Nanobody variants against acylphosphatase

The target is acylphosphatase, a small enzyme that hydrolyses acyl phosphates. Its site is a helical surface with flanking loops, where aromatic side chains lie beside charged ones. All structures and outcomes here are computed predictions, plausible but untested by experiment.

Target sequence: MSDEARITAWVRGRVQGVGFRWFTRENALEIGGLTGFALNLDDGRVQVVAEGPRENCHRLLDWLRSGDTPGRVDGVTEIWDTPRGGYEGFQVR

Starting nanobody: QLQLVESGGGLVQAGGSMRLSCAASRNIIDYFLGWHRQAPGKQRELVARILDDVANYADSVKGRFTISRDNTKNTVYLQMNSLKVEDTAVYYCAATELSGATRYWGQGTQVTVSS

The two are predicted to dock like this:
Amino acid sequence: MSDEARITAWVRGRVQGVGFRWFTRENALEIGGLTGFALNLDDGRVQVVAEGPRENCHRLLDWLRSGDTPGRVDGVTEIWDTPRGGYEGFQVR
Amino acid sequence: QLQLVESGGGLVQAGGSMRLSCAASRNIIDYFLGWHRQAPGKQRELVARILDDVANYADSVKGRFTISRDNTKNTVYLQMNSLKVEDTAVYYCAATELSGATRYWGQGTQVTVSS
Repeated sequence: MSDEARITAWVRGRVQGVGFRWFTRENALEIGGLTGFALNLDDGRVQVVAEGPRENCHRLLDWLRSGDTPGRVDGVTEIWDTPRGGYEGFQVR
Repeated sequence: QLQLVESGGGLVQAGGSMRLSCAASRNIIDYFLGWHRQAPGKQRELVARILDDVANYADSVKGRFTISRDNTKNTVYLQMNSLKVEDTAVYYCAATELSGATRYWGQGTQVTVSS
């Protein structure tokens, strides 16, 4: 059975104003089974929260680090936790 | 609801070029647009996607394929150059609403690359 997880990732680099949050949502939709959001932070980072099967969360994290994102990702810091629920789909905030 | 119709596929020799078109039944400006493909016996895979003027490509097609769109014609294009036999697949147009995230698919167009 799938092992459900929550990932919170903070993405730094040239990641605002380049379509990064929208591509993150599109990637989450492609992977499937993920809820959460991508949010521009005031300090220039993007926060990505995803909940779903642990394998699918890993796939999204791998994409964030892949170099195949809009803009330029200089680093990703993440934490893992148990799901909190309450998200409708995967949103751009 | 959005309808998508692909055209432009067919038979082409390796090394050749082909342009696919995807006509939408309404304005495409509020959609995340893309092309996917499915080779025989394989899962459907992303080829290219575009939002506004920002495009993203699968590694296997970078440098050879270009996605573009013409909002006045409600059409998205895939220009395929330096075609390889492994590019043989049914190519599908896809559109995802920015609001609400509903995704629409076309019926596909066959591309066959012969050696």

At the start, the nanobody's CDR1 and CDR2 loops cover target Trp22 and Phe23, while CDR3 meets target Arg25, Glu26 and Glu30. Each round mutates the current lead, the best nanobody so far.

Q: In round 1, nanobody Arg49 (CDR2) rests against target Phe23, and Thr96 (CDR3) hydrogen-bonds to target Glu26. What are R49N and T96N together likely to do to binding?

A: Likely diminish it greatly. The variant has no reliable placement on the target. Asparagine may be unable to reproduce either contact, but the two effects cannot be separated.

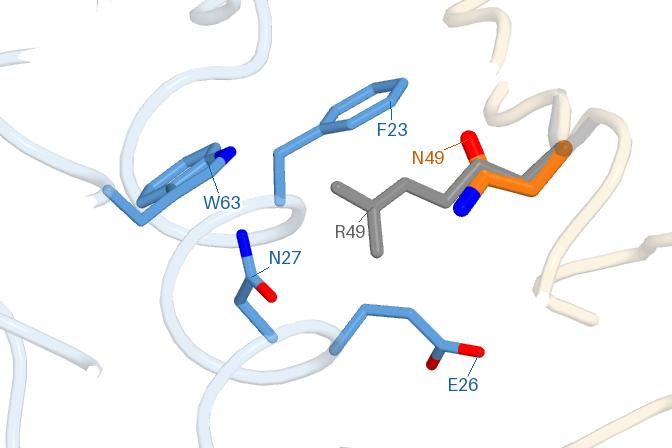
R49N overlaid on the earlier pose, with the old side chain gray, the new one orange, and target Phe23, Glu26, Asn27 and Trp63 blue. Throughout, dashed lines are the polar contacts of just the one model drawn; only those that persist from model to model count as bonds in the text.

Q: Nanobody Val54 (CDR2) also touches target Phe23. Rate V54I in round 2: helps, hurts, or neutral?

A: Helps, by prediction, and this becomes the current lead. Ile54 keeps the contact, and its extra carbon probably fills the space beside the ring better.

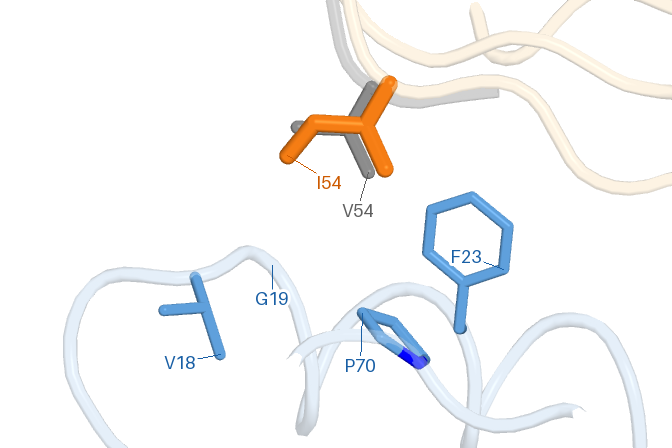
V54I with target Val18, Gly19, Phe23 and Pro70.

Q: In CDR3, Leu98 lies against target Trp22 and hydrogen-bonds through its backbone to target Arg25, while Arg103 forms salt bridges with target Glu26 and Glu30. Do L98W and R103N, in round 3, leave the target bound more firmly than the current lead does?

A: No, far less firmly, as modelled, and no dependable complex emerges. Lost charge pairing, crowding by tryptophan, or both could be responsible.

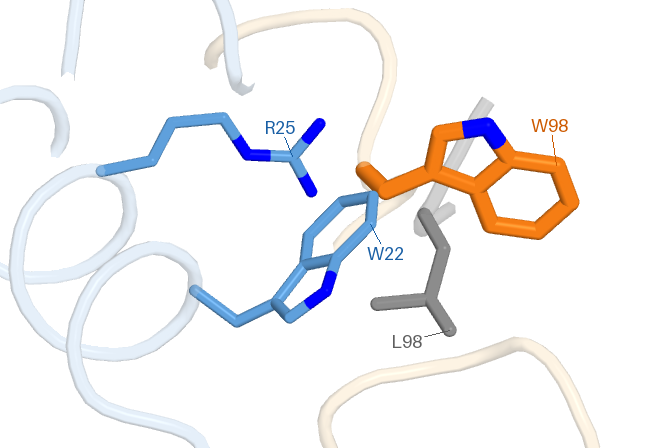
L98W overlaid on the earlier pose, with target Trp22 and Arg25.

Q: Nanobody Arg49 now only grazes target Phe23, Glu26, Asn27 and Trp63, and Leu51 (CDR2) sits against target Trp22 and Phe23. What are R49K and L51F likely to do in round 4?

A: Likely diminish binding sharply, leaving the pose uncertain. A rigid phenylalanine may crowd the target's rings, though this pair does not isolate it.

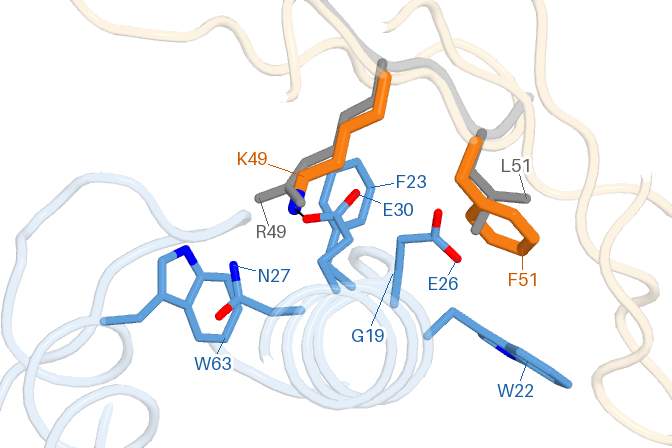
R49K and L51F with target Trp22, Phe23, Glu26 and Glu30.

Q: Nanobody Phe32 (CDR1) spans target Trp22, Phe23 and Glu26. Asn56 (CDR2) touches target Phe23 and hydrogen-bonds to the backbone of target Asp68. Rate F32V with N56E in round 5: helps, hurts, or neutral?

A: Hurts badly in the prediction, with no trustworthy pose. Valine could leave a cavity, and glutamate could repel target Asp68.

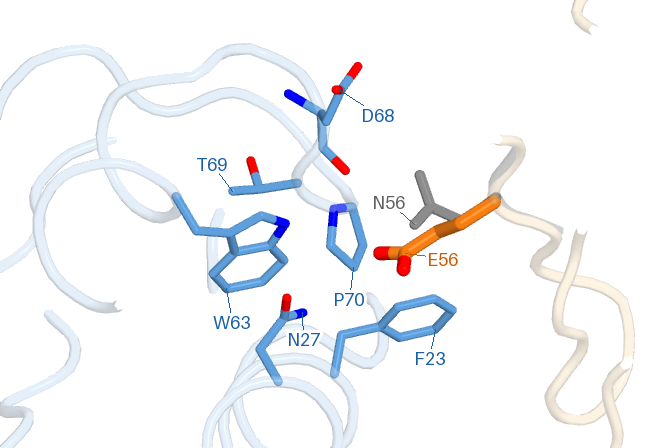
N56E overlaid on the earlier pose, with target Phe23, Asp68, Thr69 and Pro70.

Q: Round 6 changes only that phenylalanine over target Trp22, Phe23 and Glu26. Does F32L leave the target held more firmly?

A: No, less firmly, by prediction. Leu32 reaches the same residues, while nanobody Ile54 shifts from target Phe23 to Val18. A broad ring probably fits this aromatic patch better than a branched side chain.

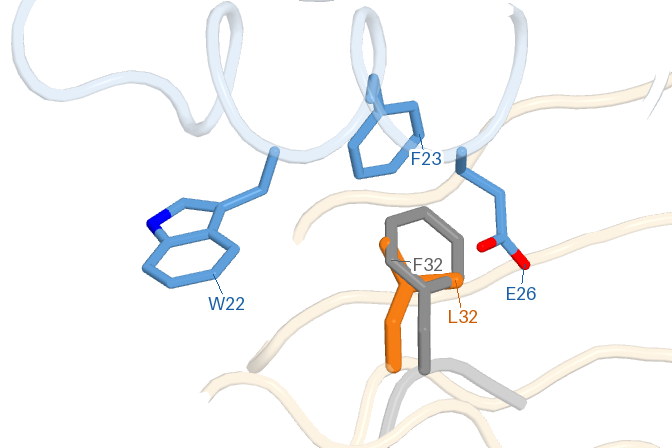
F32L with target Trp22, Phe23 and Glu26.

Q: Round 7 returns to nanobody Arg49 and its glancing contacts around target Phe23. What is R49L likely to do to binding?

A: Likely diminish it. Leu49 settles against target Phe23 and Glu26, and nanobody Ile54 gains target Val18, but nanobody Leu51 loses target Phe23. Disturbed packing, or the loss of a positive charge near the target's glutamates, may outweigh the gains.

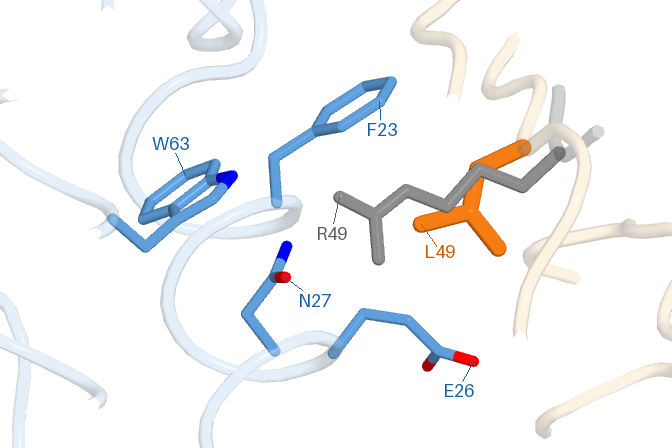
R49L with target Phe23, Glu26, Asn27 and Trp63.

Q: Nanobody Arg49 skims target Phe23, and Leu98 meets target Trp22 and Arg25. Rate R49K with L98F in round 8: helps, hurts, or neutral?

A: Hurts greatly, as computed, and the placement is unresolved. Both aromatic replacements of Leu98 accompany large losses, suggesting limited room, but neither is tested alone.

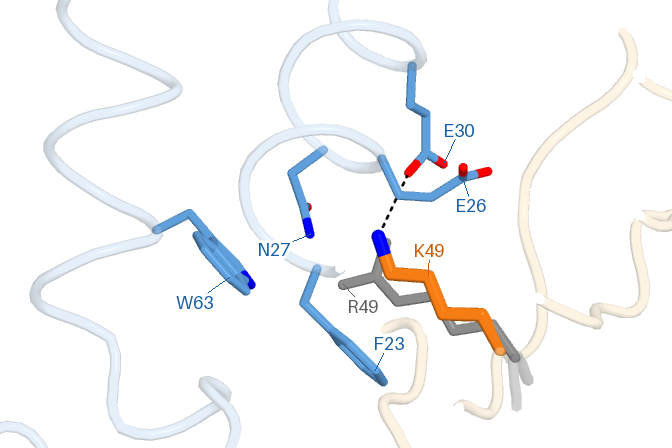
R49K with target Phe23, Glu26, Asn27, Glu30 and Trp63.

Q: Nanobody Ile54 leans on target Phe23. In round 9, does I54D give a firmer hold than the current lead has?

A: No, a far weaker one is predicted, without a credible pose. Burying a carboxylate against a nonpolar ring probably strips away its water with nothing in return.

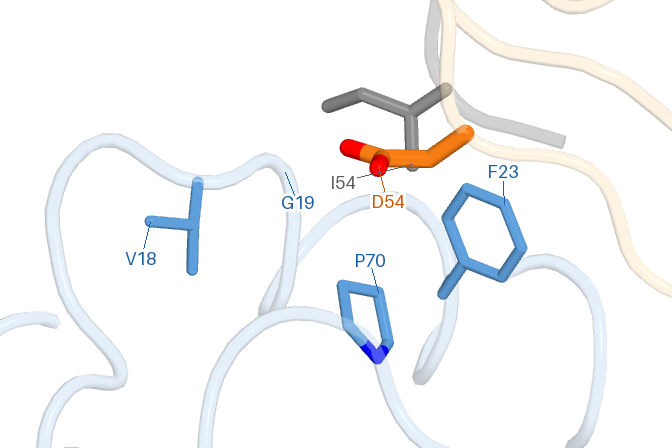
I54D with target Val18, Gly19, Phe23 and Pro70.

Q: Nanobody Glu97 (CDR3) makes a backbone hydrogen bond to target Arg25. What is E97D likely to do in round 10?

A: Likely diminish binding severely, with no settled pose. The contacts do not explain this, since aspartate keeps both the charge and the backbone atoms.

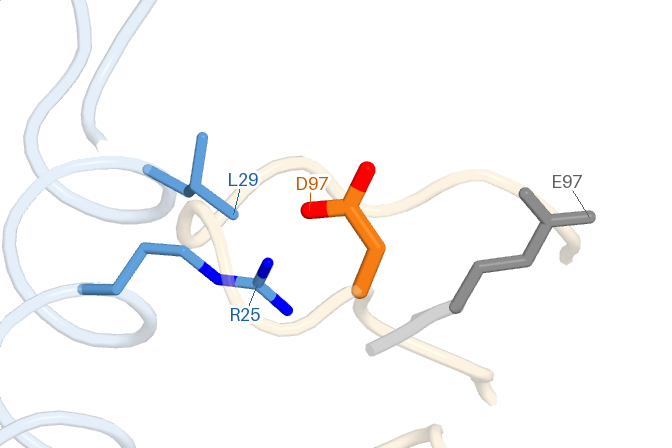
E97D overlaid on the earlier pose, with target Arg25 and Leu29.

Q: Nanobody Arg49 brushes target Phe23, while Asn56 touches that ring and bonds to the backbone of target Asp68. Rate R49K with N56L in round 11: helps, hurts, or neutral?

A: About neutral in the prediction, so the current lead stays. Lys49 contacts target Phe23 and forms a salt bridge with target Glu30. Leu56 trades the hydrogen bond for packing across target Phe23, Asp68, Thr69 and Pro70. The mutations may each matter little, or may offset one another.

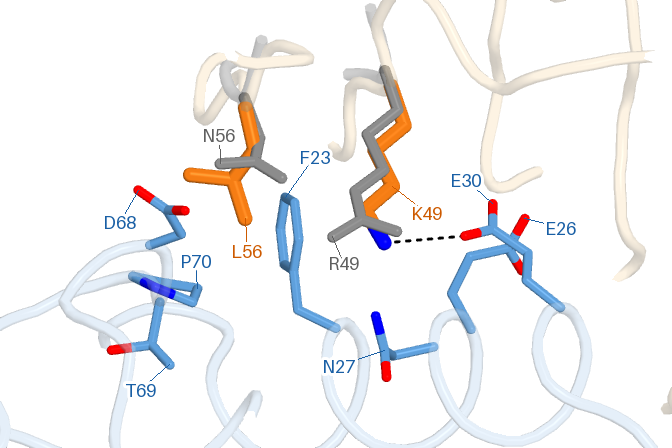
N56L and R49K with target Phe23, Glu30, Asp68, Thr69 and Pro70.

Q: Nanobody Arg103 pairs with target Glu26 and Glu30. Does R103K, in round 12, leave the target bound more firmly?

A: No, far less firmly, as modelled, and no reliable arrangement appears. The charge is preserved, so this particular design may depend on arginine's reach or its wider hydrogen-bonding group.

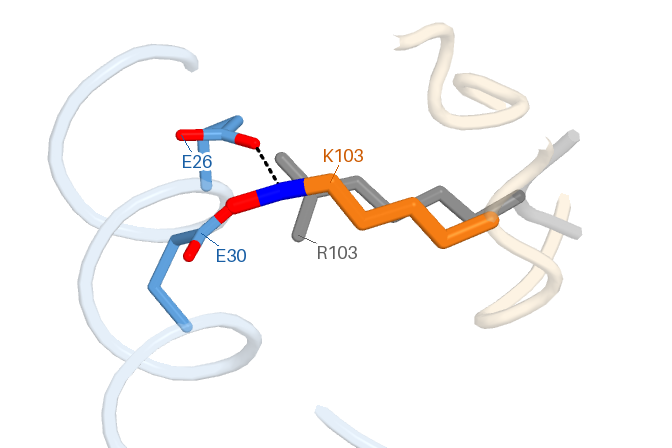
R103K with target Glu26 and Glu30.

Q: Nanobody Ile54 and Asn56 both touch target Phe23, and Asn56 also bonds to target Asp68. What are I54M and N56Y likely to do in round 13?

A: Likely diminish binding greatly. With the pose undetermined, one can only suspect that flexible methionine, bulky tyrosine or both fit poorly around the ring.

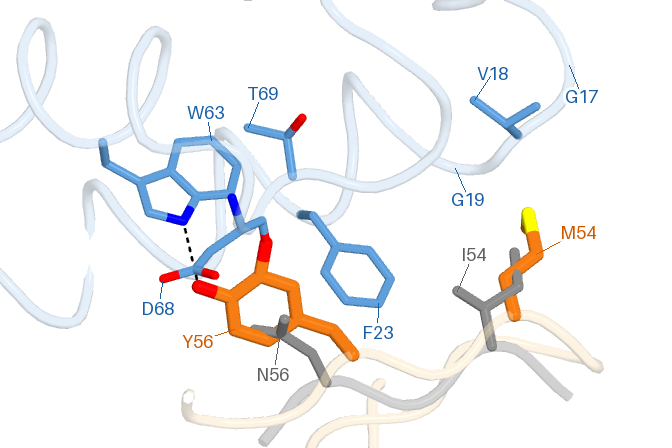
N56Y and I54M with target Val18, Phe23, Trp63 and Asp68.

Q: Nanobody Asn56 meets target Phe23 and Asp68, whereas Gly100 (CDR3) has no consistent target contact. Rate N56L with G100S in round 14: helps, hurts, or neutral?

A: Helps greatly, by prediction, and both join Ile54 in the current lead. Leu56 nestles against target Phe23, Thr69 and Pro70, and nanobody Ile54 gains target Val18. A broader nonpolar patch is a plausible reason. Ser100 makes no lasting contact but might steady its loop, so neither mutation takes sole credit.

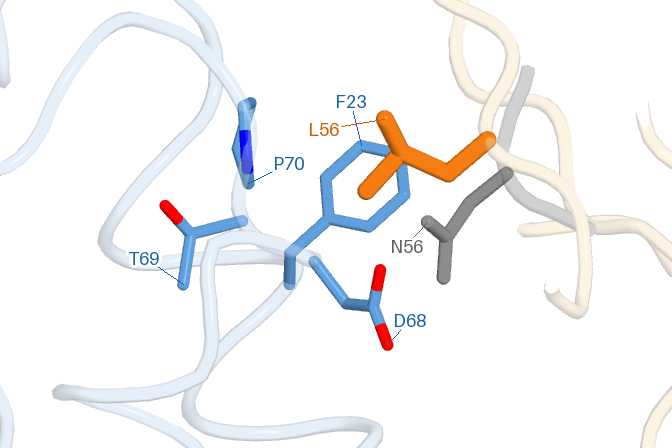
N56L with target Phe23, Asp68, Thr69 and Pro70.

Q: Nanobody Leu56 covers target Phe23, Thr69 and Pro70, and Glu97 now scarcely reaches target Arg25. Do L56D and E97Q tighten the hold in round 15?

A: No, the predicted hold is much looser. Asp56 only skims target Phe23 and Asp68, and nanobody Ile54 loses target Val18. Gln97 makes a backbone hydrogen bond to target Arg25, which nanobody Ala101 now touches too. Lost packing and repulsion from target Asp68 may outweigh those additions.

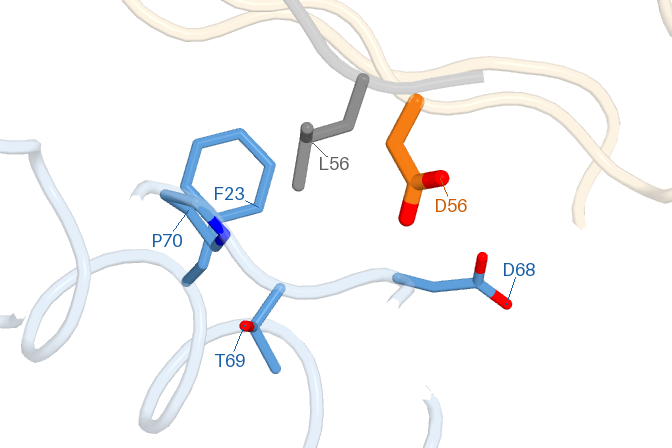
L56D with target Phe23, Asp68, Thr69 and Pro70.

Q: Nanobody Arg103 still bridges target Glu26 and Glu30. What is R103K likely to do in round 16, with Leu56 and Ser100 in the nanobody?

A: Likely almost nothing, and the current lead keeps arginine. Lys103 retains both salt bridges, though nanobody Phe32 loses target Trp22. The contrast with round 12 suggests that a better interface elsewhere can cushion this swap.

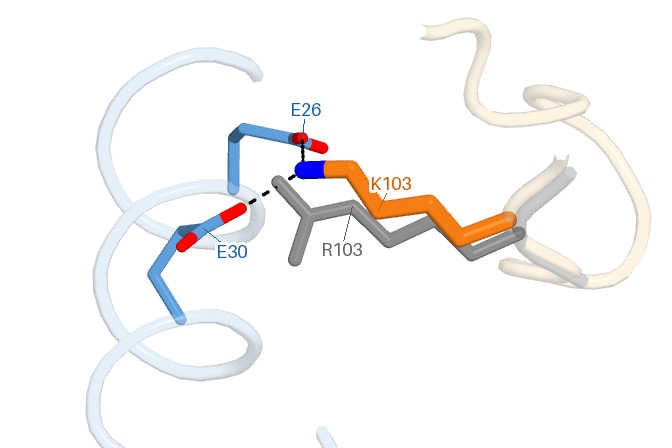
R103K beside target Glu26 and Glu30.

Q: Nanobody Thr96 hydrogen-bonds to target Glu26. Rate T96R in round 17: helps, hurts, or neutral?

A: Helps, as computed, and it is carried forward. Arg96 lies along target Glu26 and Leu29 and forms salt bridges with target Glu26 and Glu30. Its length and positive charge probably suit this acidic stretch of helix.

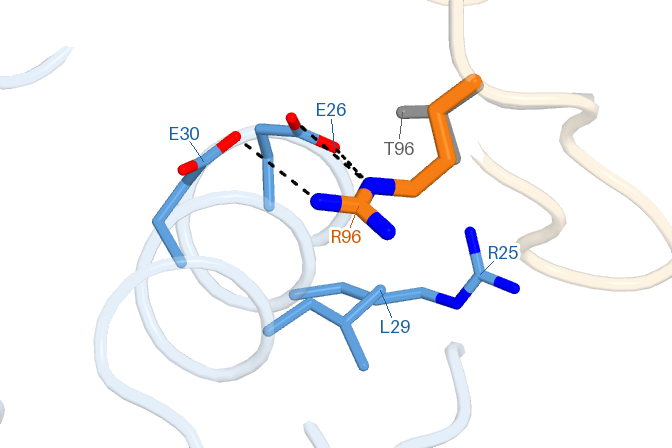
T96R with target Arg25, Glu26, Leu29 and Glu30.

The best design overall carries V54I, N56L, T96R and G100S. It is predicted to bind far better than the start, with a confidently modelled interface.

Final nanobody: QLQLVESGGGLVQAGGSMRLSCAASRNIIDYFLGWHRQAPGKQRELVARILDDIALYADSVKGRFTISRDNTKNTVYLQMNSLKVEDTAVYYCAARELSSATRYWGQGTQVTVSS

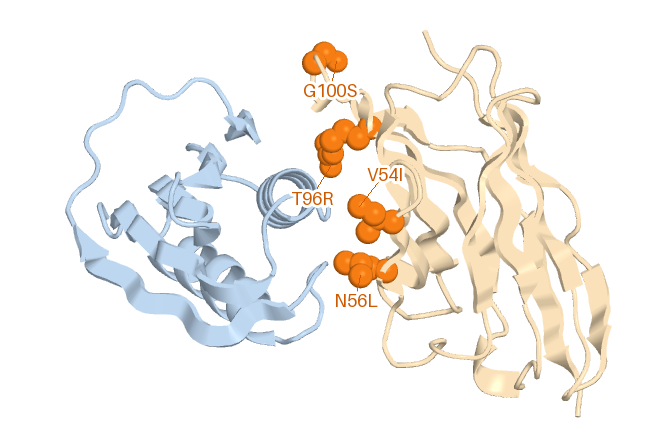
The whole final complex, with the target pale blue, the nanobody pale orange, and side chains that differ from the start as orange spheres.

The predictions favor a nonpolar cover over target Trp22 and Phe23, extending to Val18 and Pro70. The nanobody supplies it with an aromatic ring at position 32 and branched aliphatic side chains at 51, 54, 56 and 98. Arginine at nanobody position 49 fares better than leucine, and Ser100 accompanies Leu56 with its own contribution unknown.

They also favor long, positive side chains at nanobody positions 96 and 103, facing target Glu26 and Glu30, with arginine the safer choice at 103. In the nanobody, they argue against acidic residues at 54 or 56, shrinking Phe32, and shortening Glu97 to aspartate. Aromatics at 51, 56 or 98 also look risky, although these, like the acids at 56, appear only alongside other mutations.